Designing a minibinder against the pEK499-p136 HEPN domain-containing protein from Rhizobium

Target: MNAETDRQNRLKPKTKTFGLETPYDLYKKLLFDIERLQSSVASANVRYAAFDCAVTANHIVDWVLHFSNDAQHFRLTGKNRLDAKGEPSKGILKGFGKINKDRLLALEFCRQIANSVKHVEVTRGPQMPNMVTGAGVRLKPEVAPYAFIIYNDVKYPILEVFEAMASQWKRFLTEEGFFNPDNEPDDE

Starting binder, 63 residues: SIVDKIDQEMKELVEKVKDLPKLDAFKELLKYTPSVNEKVSQEIRKEARVPFLKYINEIVDLN

This is the structural model for those sequences.
Amino acid sequence: MNAETDRQNRLKPKTKTFGLETPYDLYKKLLFDIERLQSSVASANVRYAAFDCAVTANHIVDWVLHFSNDAQHFRLTGKNRLDAKGEPSKGILKGFGKINKDRLLALEFCRQIANSVKHVEVTRGPQMPNMVTGAGVRLKPEVAPYAFIIYNDVKYPILEVFEAMASQWKRFLTEEGFFNPDNEPDDE
Amino acid sequence: SIVDKIDQEMKELVEKVKDLPKLDAFKELLKYTPSVNEKVSQEIRKEARVPFLKYINEIVDLN
């Protein structure tokens, strides 16, 4: 057994002081971002938290694929990591979205939110559906902040989208072996 | 209770949309607006998410 096999089969010890190391760590960040969104009062803070939720939700895809073995990667994406020429395969993320669309129904919304604010200058990217966020802030403390997106001319409530996304990621990560809900309070 | 009424309304909605493609059924649940009191408190909105998440998971499990 060589050192490369040890690295492939074992994770380094987790430390909270060194940041996010696993798909489960990023899932916990998604939960943190959702709590920030729900607790935000000012419309700017609502928008910042909503963007963070969308970006975090999309990044979990990258971390799942990074920590997948080759067989799992192919099953989840329809693609090998490298093509026949040894170059990174094209269409990995698109394949992931297509194969797993019914397991991660909210991911399409999260991807579109993240892409719409990904680049300040939008003249170079493909045309995306216009996204509009709106936040209602009430003077009374019991009134929940309201944020929505417009997708294909329909308003969708952002908080409920992200709550669904978290639920779908929790189930996905459990089924794929990245998350054990019985050990949630334990970092190992 | 308000949460029980929301649960009933969402259950009926799932029955109406169960034969749609799953993404379309999910979109219909996201558009759900409870018929109960329009005055919203954060506690009521939080409790309403329990039935929401339940029925979203049911959509995932449809054929």

The site combined target helices carrying F109, E160 and A164 with a strand carrying V154 and Y156, plus nearby loops. The binder's second helix laid F26 and L30 against a largely hydrophobic patch, while its third helix made salt bridges to target E160, E163 and R171.

All structures and outcomes here were computed, and none was tested in the lab. Each round changed the incumbent, the best binder so far, and was compared with it.

1. I59W+D61Q reduced predicted binding. Binder D61 had formed a salt bridge with target R171, which the neutral glutamine merely rested against. I59 had grazed target L105, and the tryptophan found no lasting contact. The binder also shifted. The lost charge pair may have mattered, but the changes were not tested separately, and neither was kept.

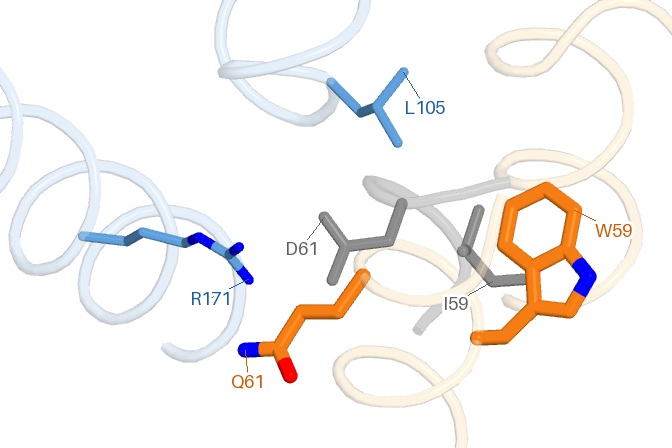
D61Q and I59W near target L105 and R171, with old side chains in gray, new ones in orange and target residues in blue. Throughout, dashed lines are the polar contacts of just the one model drawn; the text counts only contacts that most of the models share.

2. K27G lowered predicted affinity. The lysine had lain against target F109 and Y156, where its long aliphatic stem could cover the aromatic rings. Glycine gave up those contacts and may also have loosened the helix, so K27 stayed.

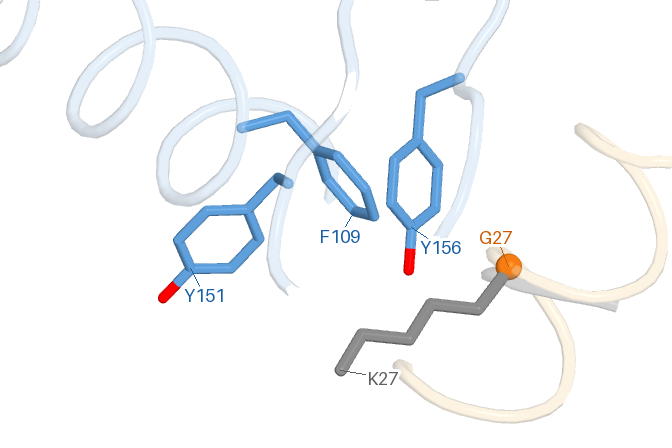
K27G with target F109, Y151 and Y156.

3. K22G+F52Y had a strongly negative predicted effect. Binder K22 had touched target D102 and L105, and binder F52 had touched target E160. The variant could not be placed reliably, so there were no new contacts to interpret and no way to divide the blame. It was dropped.

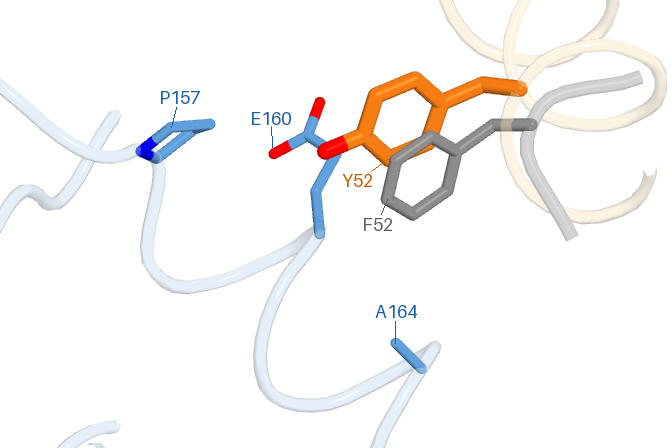
F52Y with target P157, E160 and A164.

4. K31R improved predicted binding and became the incumbent. Arginine sat against target V154 and Y156, just as lysine had. Elsewhere, binder F52 gained contact with target A164, and binder N57 lost its hydrogen bond to target S167. A flat guanidinium group can suit a neighboring tyrosine, but the contacts did not clearly explain the gain.

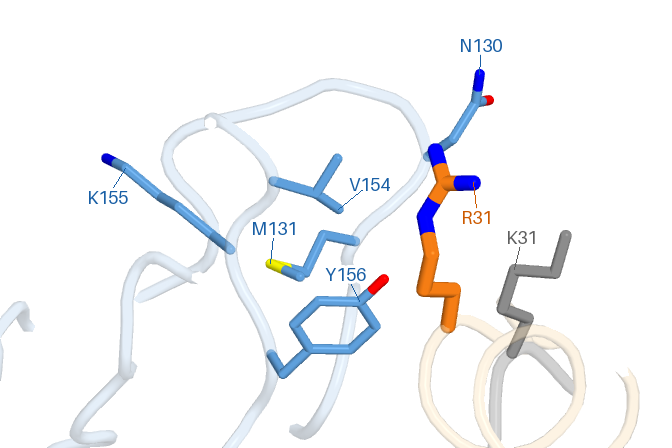
K31R with target residues including V154, K155 and Y156.

5. K22L+L30M was predicted to diminish binding sharply. L22 kept the lysine's contacts with target D102 and L105. M30 still reached target Y156, E160 and V161 but lost F109, and as the binder shifted, its L23 and F52 left target L105 and A164. Branched leucine may have fitted this patch better than flexible methionine. The pair was discarded.

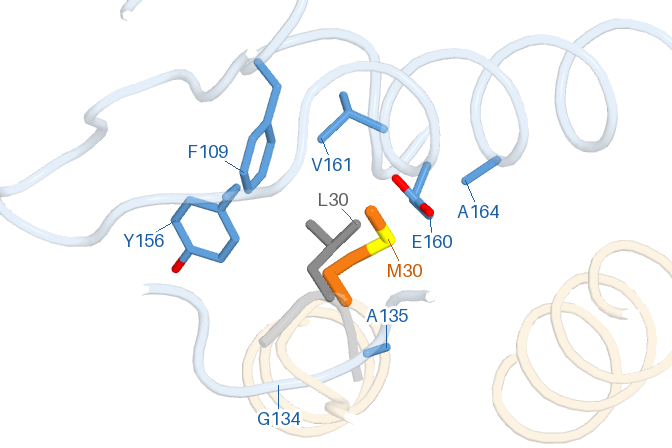
L30M with target residues including F109, Y156, E160 and V161.

6. R45Q left predicted binding essentially unchanged. The arginine had contacted target Y146 and L159 and formed a salt bridge with E160. In a shifted pose, glutamine only brushed target G134 and R138, while binder N57 regained its hydrogen bond to target S167. The salt bridge therefore looked dispensable, but with nothing gained, R45 remained.

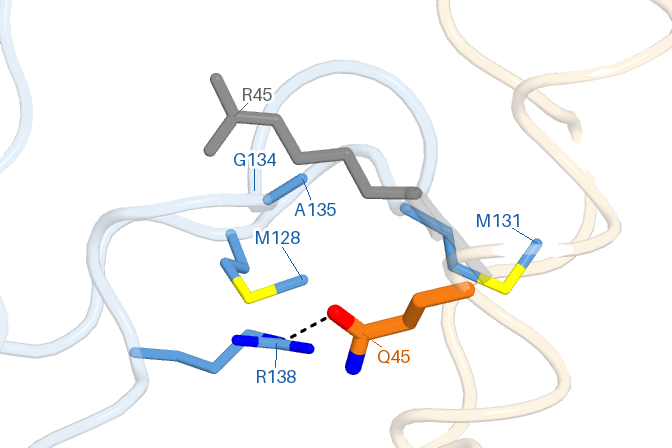
R45Q with target residues including G134 and R138, the old binder overlaid on the new pose.

7. K16A+P34F gave much higher predicted affinity, and both changes were carried forward. Position 16 had no stable target contact before or after. P34 had none either, but F34 nestled against target Y146, F148, K155 and P157. The binder shifted, bringing its L30 and T33 onto target P157 and T33 onto target E160, while its R45 lost the salt bridge to E160.

Covering this ring-rich surface was the likeliest source of the gain, and removing a proline may have helped the helix. K16A was never tested alone, so its share was unknown.

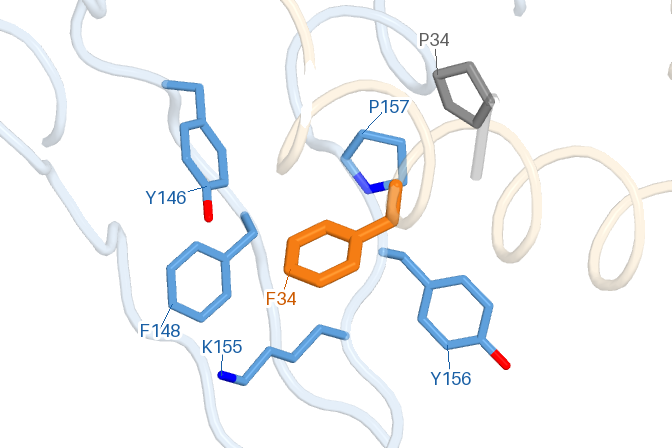
P34F with target Y146, F148, K155, Y156 and P157, the old binder overlaid on the new pose.

8. K22L made no real difference to predicted binding and was not adopted. Leucine touched target D102 and L105 as lysine had, and binder V60 also reached target L105. Position 22 apparently did not need a charge. This pointed to L30M as the problem in round 5, although the incumbent had changed since then.

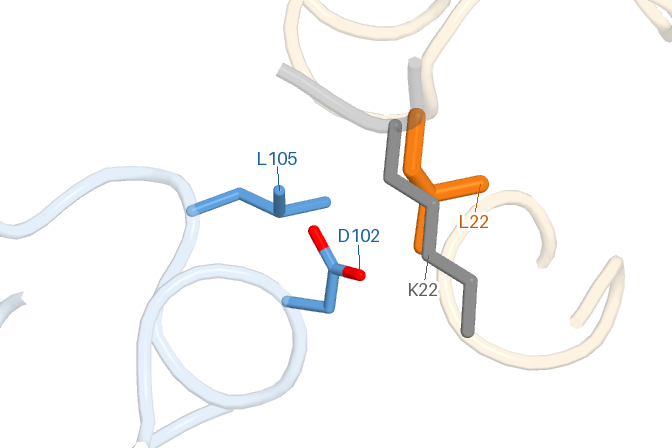
K22L with target D102 and L105.

9. R31K, which reversed round 4, had a neutral predicted effect. Both side chains lay against target V154 and Y156. Arginine's earlier advantage may have depended on the earlier pose, since either long basic residue now served. The incumbent kept R31.

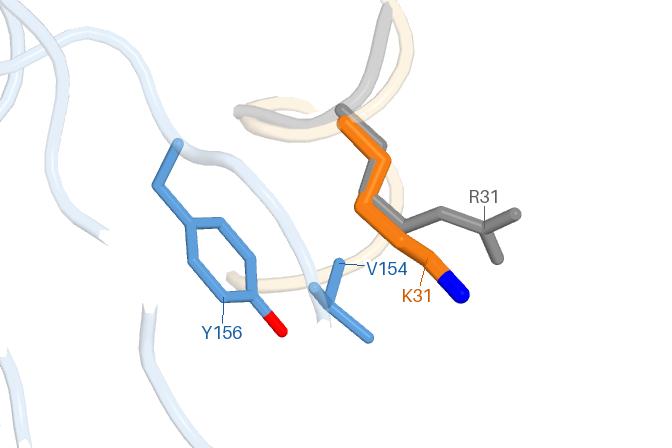
R31K with target V154 and Y156.

10. With K22I+F26Y, predicted affinity was far lower. I22 preserved the contacts with target D102 and L105. Y26 stayed on target L105, A106 and F109, but lost the phenylalanine's contact with A164 and hydrogen-bonded to target Q168. The added hydroxyl may have displaced the ring in a snug, nonpolar spot, though isoleucine could also have contributed. Neither change was kept.

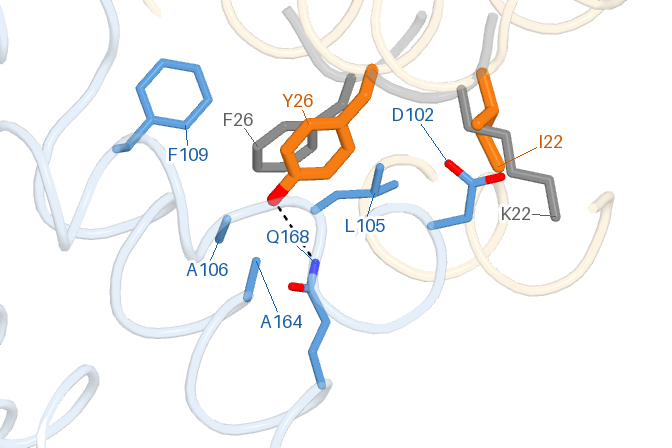
F26Y and K22I with target D102, L105, A106, F109, A164 and Q168.

11. After R49V, predicted binding was about the same, so R49 stayed. The arginine had stretched across target L159, E160 and E163, forming a salt bridge with E163. Valine touched only E163, while binder R45 recovered its salt bridge to target E160. That may have compensated, or the original charge pair may have been worth little.

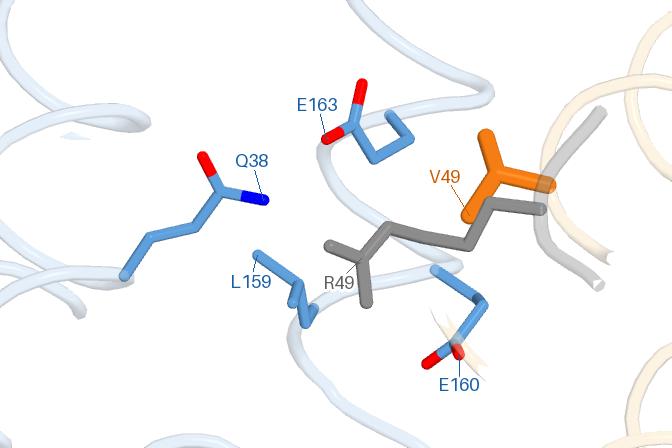
R49V with target Q38, L159, E160 and E163.

12. T33R neither boosted nor diminished predicted binding and was set aside. Arginine kept the threonine's contacts with target P157 and E160 and added a salt bridge to E160, while binder R49 slipped off target L159. Charge pairs cost desolvation and side-chain freedom, which could have cancelled the benefit.

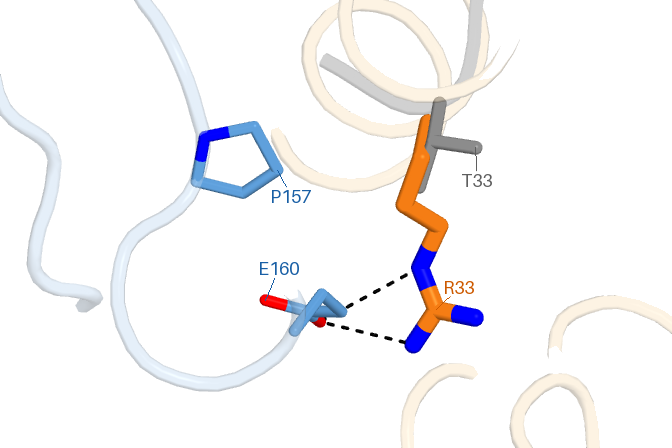
T33R with target P157 and E160.

13. The predicted effect of L53W was negative. Leucine had rested on target E163, whereas tryptophan lost that contact and only skimmed target S167. The large, rigid ring probably could not settle against this stretch of helix, and L53 was retained.

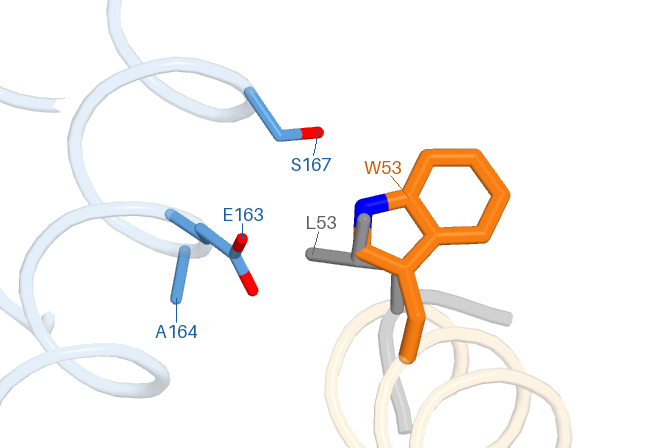
L53W with target E163, A164 and S167.

14. F34L+I56F left predicted affinity about level and was not taken forward. L34 held target Y146, K155 and P157 but no longer reached F148. Binder I56 had been only loosely near target A164 and Q168, while F56 pressed on E160 and A164. Binder E38 gained a hydrogen bond to target Y146, and binder T33 lost target P157 and E160. Gains and losses may have balanced.

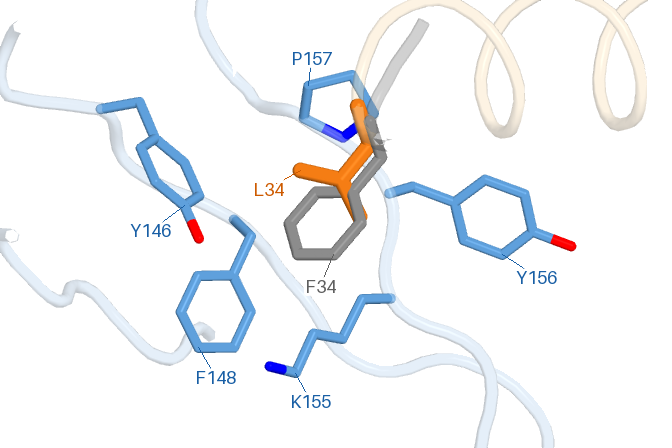
F34L with target Y146, F148, K155, Y156 and P157.

15. Predicted binding was also unchanged with F34M. Methionine matched the phenylalanine's contacts with target Y146, F148, K155 and P157, and binder E38 formed a salt bridge with target K155. Together with round 14, this suggested that the patch needed hydrophobic bulk but not necessarily an aromatic ring. F34 remained.

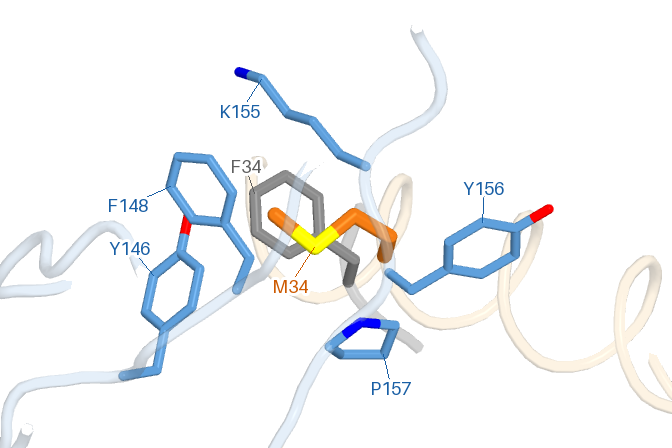
F34M with target Y146, F148, K155, Y156 and P157.

16. L30Q+R49M greatly reduced predicted binding and was rejected. Binder L30 had sat among target F109, Y156, P157, E160 and V161, and binder R49 had paired with target E163. No dependable binding position emerged for the variant. Since position 49 had tolerated valine, the likelier cause was a polar amide in leucine's mostly nonpolar surroundings, though L30Q was not tested alone.

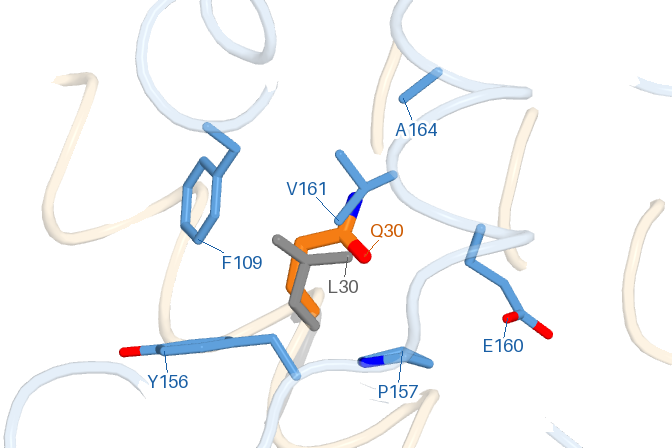
L30Q with target residues including F109, Y156, P157 and V161, the variant overlaid on the earlier design's pose.

17. L23A+F26Y had a large negative predicted effect and was dropped. Position 23 only grazed target L105 with either side chain. Y26 kept target L105, A106 and F109 but again lost A164, this time with no hydrogen bond to Q168, and binder K27 came off target F109. Two steep losses with different partners implicated the tyrosine without isolating it.

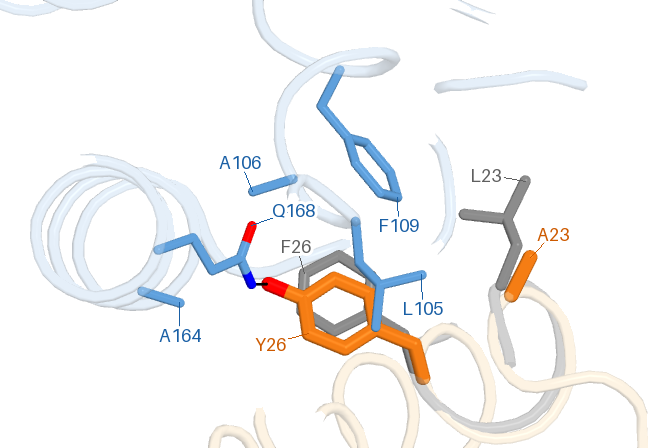
F26Y and L23A with target L105, A106, F109, A164 and Q168.

The best design overall came from round 7 and carried K16A+K31R+P34F. Its predicted binding was much improved over the start, and its interface was modelled with confidence.

Final binder: SIVDKIDQEMKELVEAVKDLPKLDAFKELLRYTFSVNEKVSQEIRKEARVPFLKYINEIVDLN

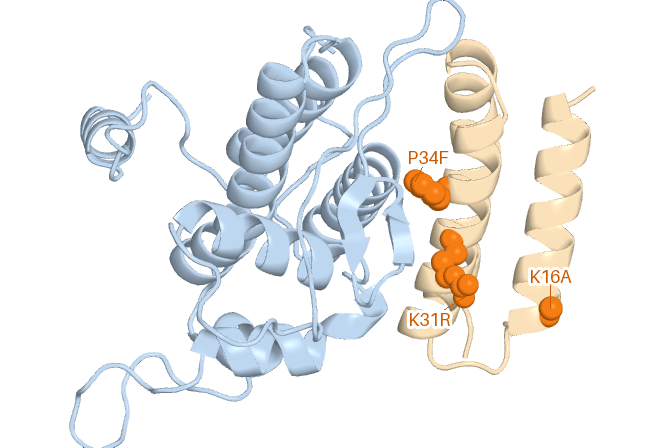
The whole final complex, with the target in pale blue, the binder in pale orange and side chains that differ from the start as orange spheres.

For this target, the predictions favored a run of well-fitted hydrophobic side chains along the binder's second helix. That meant phenylalanine at 26 against target L105, A106, F109 and A164, leucine at 30 against target F109, Y156 and V161, and a sizeable nonpolar residue at 34 against target Y146, F148, K155 and P157. Phenylalanine or methionine served at 34, as did leucine alongside I56F. Long side chains flanked these anchors: lysine at 27, arginine or lysine at 31, and lysine or leucine at 22.

On the binder's third helix, the predictions favored keeping L53 and, less certainly, F52 and the D61 salt bridge to target R171. Salt bridges to target E160 and E163 mattered little when added or removed singly. The changes to avoid were glycine at 27 and tryptophan at 53 and, on evidence from paired changes only, tyrosine at 26 and methionine or glutamine at 30.